# Side-chain requirements of a minibinder for a bacterial cupin

The site on this bacterial cupin posed a problem of mixed chemistry. Its nonpolar side chains lay among polar groups and loop backbone, so a binder had to cover the former without depriving the latter of hydrogen bonds. All structures and effects on binding described here were computed, not measured.

Target sequence: MLQQYAAAKKTTNAVNTLHVTHEAKRPSFQGGSKTFTGKAKIDMLFLPNAHRHASAANVTFQPGARTAWHSHPAGQTLVVTSGTGWVQRWGKAKKVIKVGDVVWIPPNTKHWHGATQKTSMTHTAIQEQRKGKVVTWMELVSDLQYTGVKKKK

Starting design, a 71-residue minibinder: FDDNLPLIIDLPAVAGFKAKVEIRGEDAIVYYSPMFKGPIDQKDLRSFKKVIRAYLKEQGVKRYRFILLPQ

In silico complex, binder last:
Amino acid sequence: MLQQYAAAKKTTNAVNTLHVTHEAKRPSFQGGSKTFTGKAKIDMLFLPNAHRHASAANVTFQPGARTAWHSHPAGQTLVVTSGTGWVQRWGKAKKVIKVGDVVWIPPNTKHWHGATQKTSMTHTAIQEQRKGKVVTWMELVSDLQYTGVKKKK
Amino acid sequence: FDDNLPLIIDLPAVAGFKAKVEIRGEDAIVYYSPMFKGPIDQKDLRSFKKVIRAYLKEQGVKRYRFILLPQ
């Protein structure tokens, strides 16, 4: 069943030819409040097609902005291209990520990512479909969770 | 070449909507549904349709329609 969704027609459209999609032709939108806290701009890179199971976007977080908790059935790769941000796996310490860093989040791992309180951050996010699913969105990351909630030493 | 066989593509969630795209030649039907309960946010719906229209153009589609699935 899944194989028929990926099959490409021999004579179809641009998916069977080398093509370039220029930046001005790619859509962007603001992340919705059910899956982001604060301002996040999503610049689409690509969606799955008959051959490709991956999707990708560039996401720019303003200071304080972050995703909700979520997981990906096939994992997720982030490539930080600007600024400084945070990523955190549920139950583990928050990690700093900066320009040039590559982040691997394993399959079915509850996590979040976003900017720091003081800096914006941009990363490319790349994930793959598995059995028609790409992401499971969970609860928003509270301000307490985001700041680390840790008491003073 | 078989233009009668549809190309069916499940798309990941975009702007809070899931979609299945059925393409037959230059024609497509986009079946979609919200990921979250409650009223549909019209800004999110506009964002979703903008992304899907760009995607359909990339696939060579010229004529399409959107069908909201029951929920």

In the starting model, the binder's first strand ran past the target's Leu47 to Asn49 and Gln129, while its first helix covered the target's Pro27, Phe29 and Met44. A binder loop reached the target's Lys34, Thr35 and Trp137. Each trial mutated the current lead, initially the starting design, and was compared with it.

Trial 1. Mutating the binder's loop residues Asp3 to Glu and Lys37 to Tyr was predicted to be neutral. Position 3 merely grazed the target, at Lys9 before and Ala8 after. Tyr37 formed a hydrogen bond to the target's Lys34, but through its backbone, which requires no particular side chain. Neither mutation was kept.

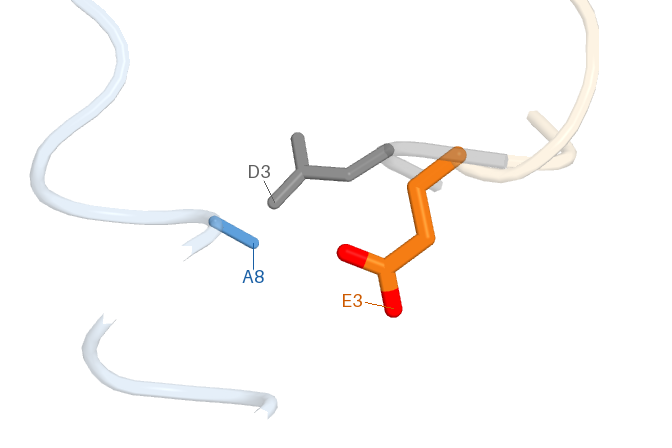
Asp3 to Glu near the target's Ala8, with the old side chain gray, the new one orange and target residues blue. Throughout, dashed lines are the polar contacts of just the one model drawn; some don't hold up in repeat predictions, and the text doesn't count them.

Trial 2. Leu7 to Lys, in the N-terminal loop, with Ala54 to Ile, in the first helix, was predicted to weaken binding greatly. Lys7 gave up leucine's packing on the target's Ala50, while Ile54 still rested on the target's Pro27. The binder's Lys50 and Glu58 lost their hydrogen bonds to the target's Ser28 backbone and His19, respectively. Either the new charge or the added bulk could have been responsible.

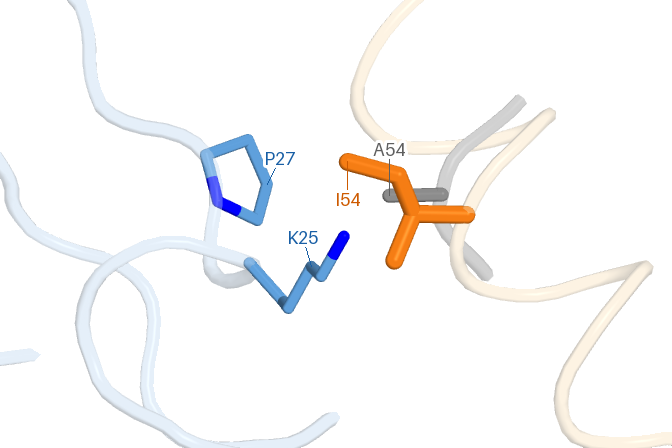
Ala54 to Ile beside the target's Lys25 and Pro27.

Trial 3. Asp3 to Ser and Leu5 to Val were expected to make little difference. Serine dropped a marginal contact with the target's Lys9, and position 5 had no lasting partner in either form, suggesting that this stretch of loop contributed little. The lead was unchanged.

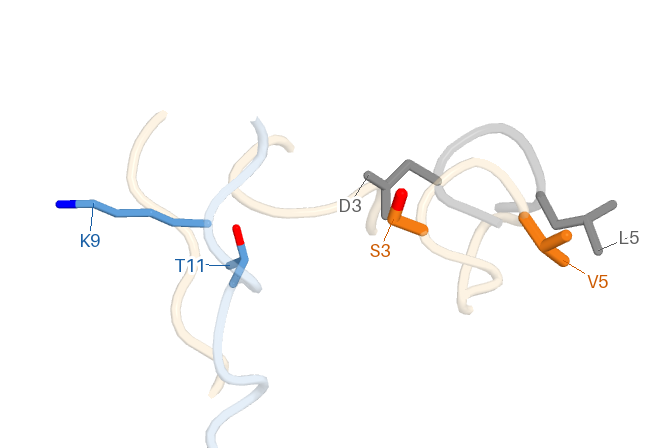
Asp3 to Ser and Leu5 to Val near the target's Lys9 and Thr11.

Trial 4. Asp10 to Val, in the first strand, and Met35 to Glu, in a loop, were together predicted to strengthen binding. Val10 preserved the backbone hydrogen bond to the target's Gln129. Glu35 only brushed the target's Val135 and Trp137, whereas methionine had packed against the tryptophan, and the binder's Glu58 gained a hydrogen bond to the target's Thr21. Valine's preference for strands may have helped, although its contribution was not isolated. This design became the current lead.

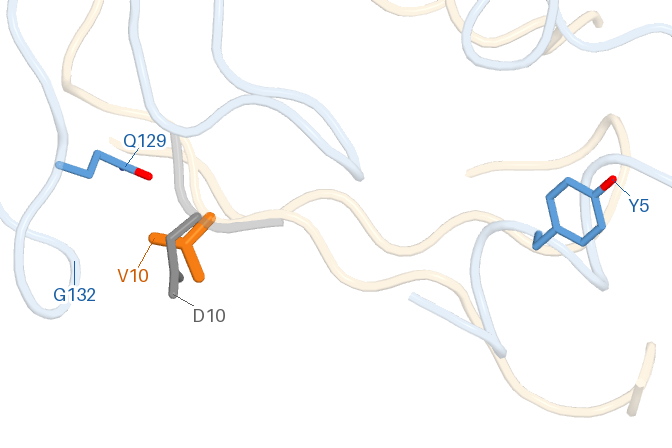
Asp10 to Val with the target's Tyr5, Gln129 and Gly132.

Trial 5. The loop mutations Glu35 to Asp and Lys37 to Arg were expected to hurt. Arg37 kept the backbone hydrogen bond to the target's Lys34, and Asp35 stayed at the fringe of the target's Trp137. However, the binder shifted, and its Pro12 and Phe36 parted from the target's Pro48 and Thr35, respectively. Both mutations conserved charge, so side-chain length or shape may have mattered.

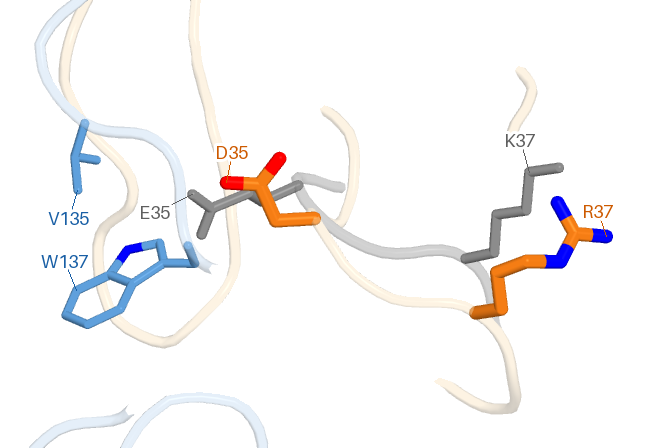
Glu35 to Asp and Lys37 to Arg, with the target's Val135 and Trp137.

Trial 6. Asp3 to Glu with Leu5 to Glu was predicted to leave binding much as it was. Neither glutamate held a contact, consistent with a solvent-exposed loop. New interactions elsewhere, including a hydrogen bond from the binder's Glu35 to the target's Trp137, brought no evident benefit, and the lead stood.

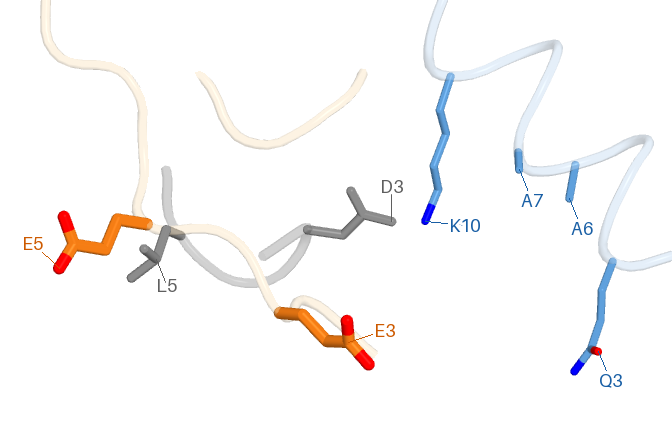
Asp3 to Glu and Leu5 to Glu near the target's Gln3, Ala6, Ala7 and Lys10.

Trial 7. Val14 to Tyr, in the first strand, and Glu26 to Thr, in a loop, were predicted to be strongly deleterious. Valine had bridged the target's Phe29 and Leu47, but tyrosine packed only on Phe29. The binder moved, separating its Ala15 from Phe29 and its Lys50 from the target's Pro27. Since position 26 made no stable contact, an oversized ring at position 14 was the likelier cause.

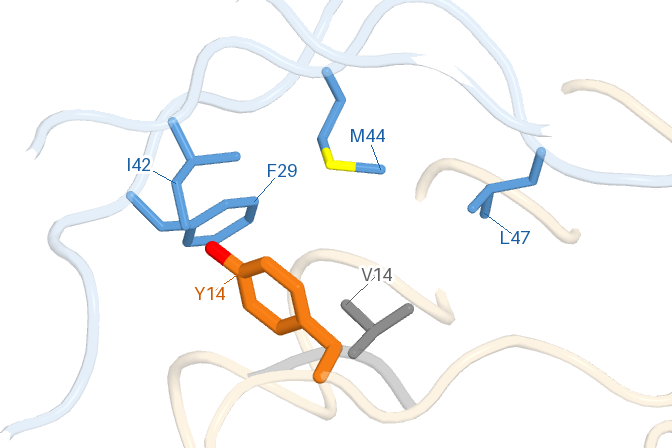
Val14 to Tyr among the target's Phe29, Ile42, Met44 and Leu47.

Trial 8. Changing Ala15 to Met, just beyond the strand, and Lys50 to Leu, in the helix, was expected to hurt badly. Met15 still met the target's Phe29, although the binder's Ser47 no longer did. Lys50 had packed on the target's Pro27 and hydrogen-bonded to the Ser28 backbone; leucine, shorter and without a side-chain donor, did neither. Both crowding and the missing bond were plausible causes.

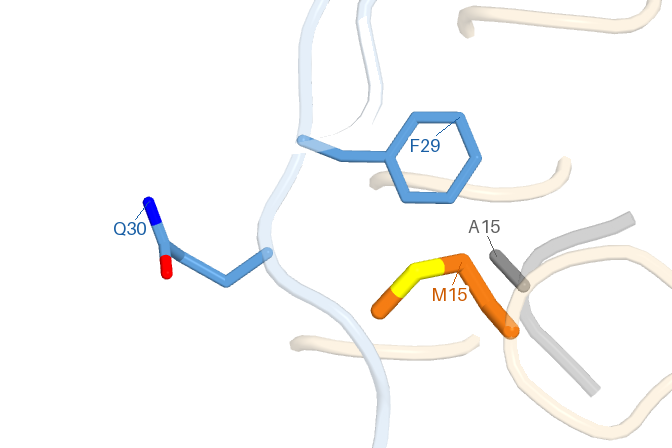
Ala15 to Met beside the target's Phe29 and Gln30.

Trial 9. No appreciable change in binding was predicted for Leu5 to Glu with Leu7 to Val. Glu5 came just within reach of the target's Lys9, and the smaller Val7 loosened its hold on the target's Ala50. Close packing at position 7 thus appeared dispensable. The pair was not carried forward.

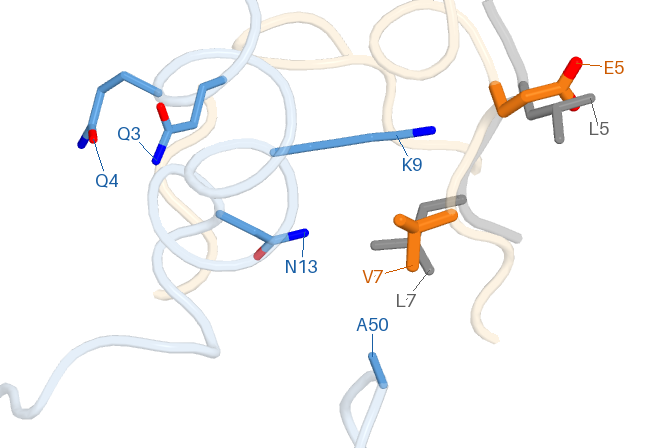
Leu5 to Glu and Leu7 to Val, with the target's Gln3, Gln4, Lys9, Asn13 and Ala50.

Trial 10. Phe1 to Thr, at the N-terminus, and Ile9 to Tyr, in the strand, were predicted to weaken binding. Position 1 stayed clear of the target. Tyr9 retained isoleucine's packing on the target's Asn49 and extended to Ala50, but the binder's Leu7 left Ala50 and its Glu58 lost the bond to the target's Thr21. The ring may have displaced contacts more than it added them.

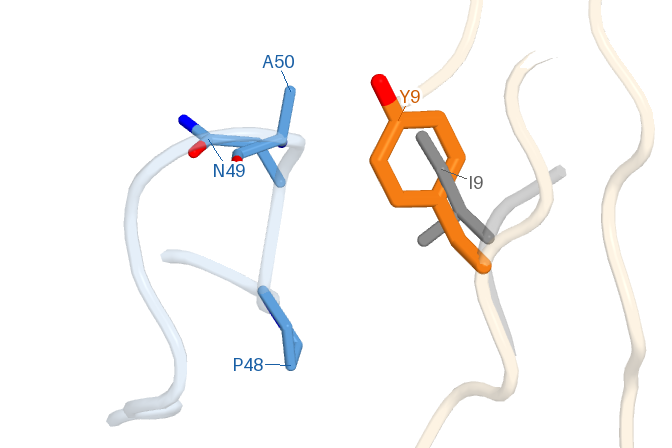
Ile9 to Tyr against the target's Pro48, Asn49 and Ala50.

Trial 11. Glu26 to Trp with Glu35 to Asp, both in loops, was predicted to be highly deleterious. Trp26 found no partner, and Asp35 skimmed the target's Val135 and Trp137 as glutamate had. As in trial 5, the binder shifted and its Phe36 left the target's Thr35. The recurrence cast suspicion on Asp35, though the local contacts did not explain the size of the loss.

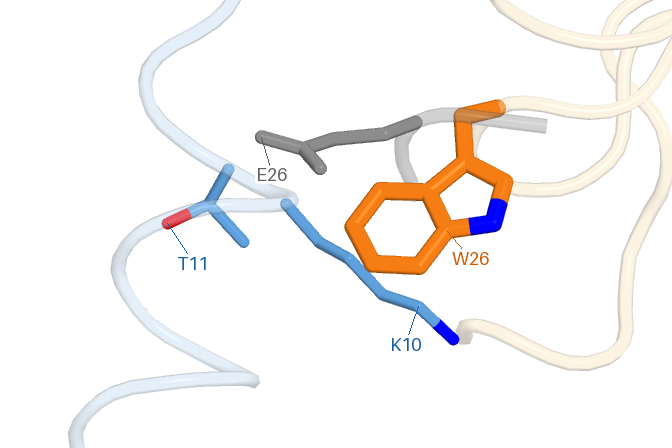
Glu26 to Trp near the target's Lys10 and Thr11.

Trial 12. Leu7 to Lys, combined with Glu58 to Lys in the helix, was expected to hurt severely. Lys58 kept a hydrogen bond to the target's Thr21, packed against it and added a backbone bond to the target's Val15. Lys7, however, lost touch with the target, and the binder's Lys50 lost its bond to the target's Ser28, as in trial 2. Added positive charge may have been unwelcome, but neither lysine was tested alone.

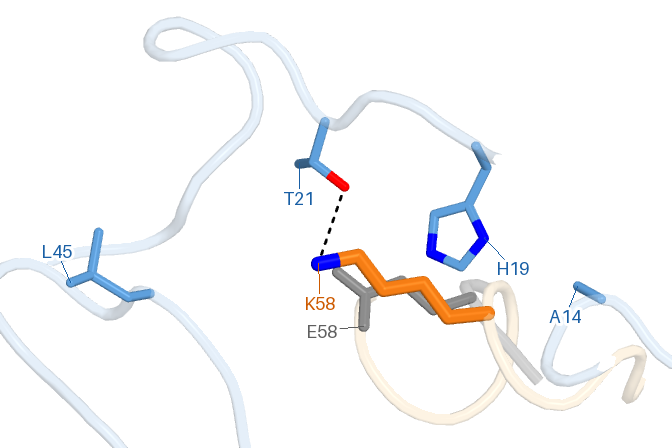
Glu58 to Lys with the target's Ala14, His19, Thr21 and Leu45.

Trial 13. The loop mutations Asp2 to Glu and Ala15 to Val were predicted to weaken binding sharply. Position 2 remained out of contact and Val15 still packed on the target's Phe29, so the contacts offered no explanation. Taken with trial 8, the result suggested little room for anything larger than alanine at position 15.

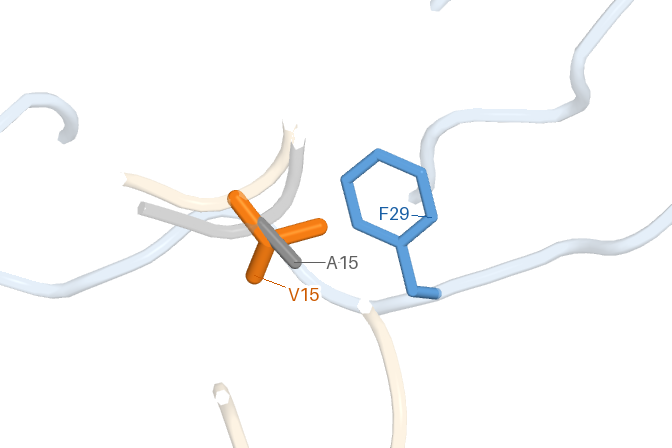
Ala15 to Val against the target's Phe29.

Trial 14. Asp3 to Glu and Glu58 to Asp were predicted to be neutral together. Glu3 lay free of the target, while Asp58 maintained the hydrogen bond to the target's Thr21, which apparently accepted a carboxylate of either length. The current lead was retained.

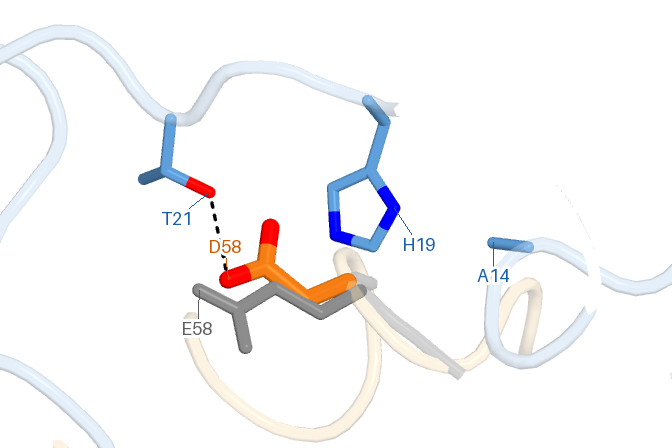
Glu58 to Asp near the target's Ala14, His19 and Thr21.

Trial 15. Phe36 to Leu, in a loop, and Lys57 to Tyr, in the helix, were expected to hurt. Phenylalanine had spanned the target's Lys34, Thr35 and Trp137, whereas leucine reached only Lys34. Tyr57 removed a positive charge from beside the target's Lys25 but made no lasting contact. Losing the broad aromatic face probably outweighed any relief of repulsion.

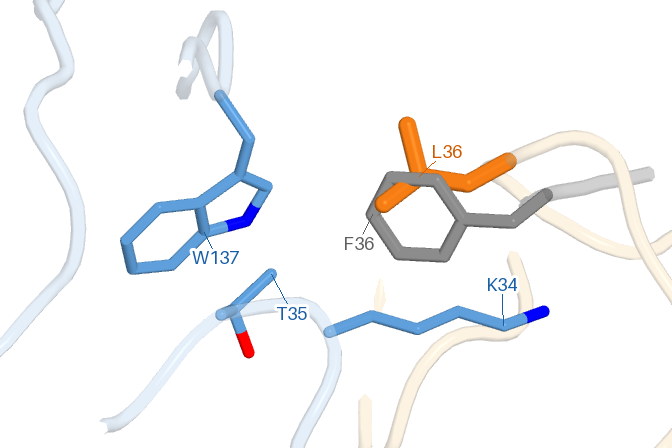
Phe36 to Leu with the target's Lys34, Thr35 and Trp137.

Trial 16. The adjacent strand mutations Leu11 to Tyr and Pro12 to Thr were predicted to be beneficial. Leu11 had packed on the target's Leu47; Tyr11 instead lay against the target's Gln129 and Gly132 and took over the backbone hydrogen bond to Gln129 from Val10. Thr12 retained proline's contact with Leu47 but not those with the target's Pro48 and Val134. The binder repositioned, bringing its Ile8 onto the target's Ala50 and its Val10 onto Pro48 and Asn49. Removing proline's backbone constraint may have let the strand settle, though the mutations were not separated. Both entered the current lead.

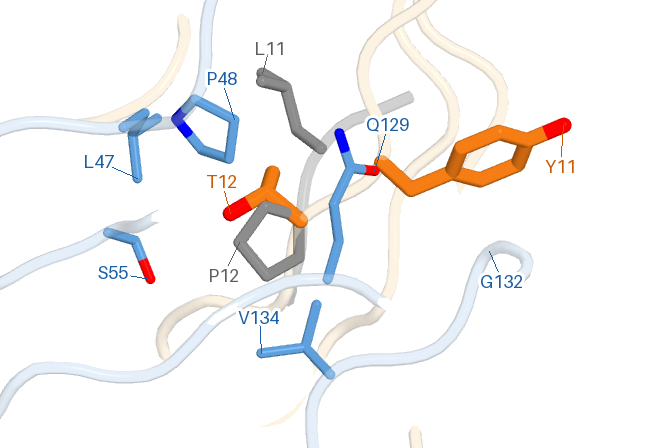
Leu11 to Tyr and Pro12 to Thr, with the target's Leu47, Pro48, Ser55, Gln129, Gly132 and Val134.

Trial 17. Ala13 to Leu, in the strand, with Lys50 to Tyr, in the helix, was predicted to weaken binding substantially. Position 13 moved from the target's Val134 to Val135, and the binder's Tyr11 and Thr12 lost their packing on the target's Gln129 and Leu47, respectively. Tyr50 covered the target's Pro27 but, like leucine earlier, lacked the bond to Ser28. A crowded strand, the missing bond or both could have accounted for the loss.

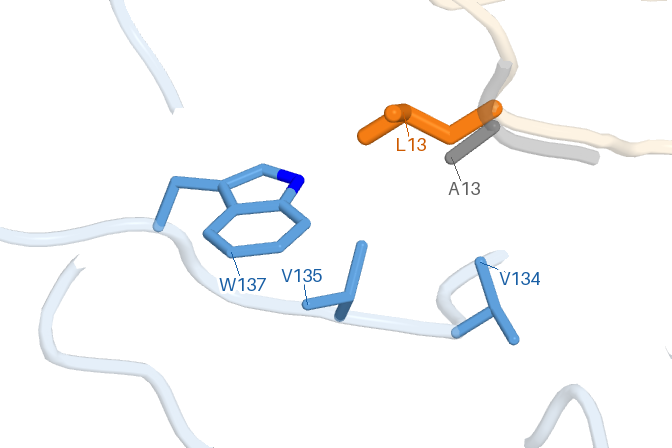
Ala13 to Leu beside the target's Val134, Val135 and Trp137.

The best design overall came from trial 16 and carried Asp10 to Val, Leu11 to Tyr, Pro12 to Thr and Met35 to Glu. It was predicted to bind far better than the starting design, with a confidently modelled interface.

Final sequence: FDDNLPLIIVYTAVAGFKAKVEIRGEDAIVYYSPEFKGPIDQKDLRSFKKVIRAYLKEQGVKRYRFILLPQ

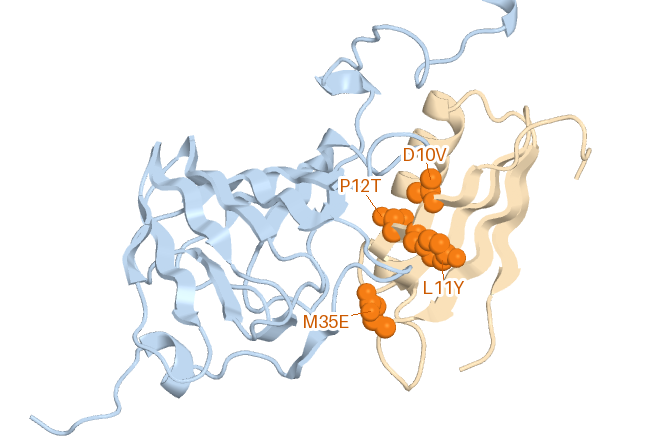
The final complex, with the target pale blue, the binder pale orange and the side chains that differ from the start as orange spheres.

The predictions favored compact binder side chains on the target's nonpolar surface: Val14, Ala15, Ser47 and Val51 around Phe29, Ala54 on Pro27, and Ala13 on Val134. In the binder's strand, they favored Val10 and Thr12 against the target's Leu47 to Asn49, with Tyr11 toward Gln129. The aromatic Phe36, next to Glu35, suited the target's Lys34, Thr35 and Trp137. Along the binder's helix, the preferred designs kept hydrogen bonds from Lys50 and Tyr55 to the target's Ser28 and Pro48 backbones, and from an acid at position 58 to the target's Thr21. Binder positions 3 and 5 appeared tolerant. The features to avoid, each inferred from paired mutations, were added bulk at positions 9, 13 to 15 and 54, lysine at 7, aspartate at 35, and replacement of Phe36 or Lys50.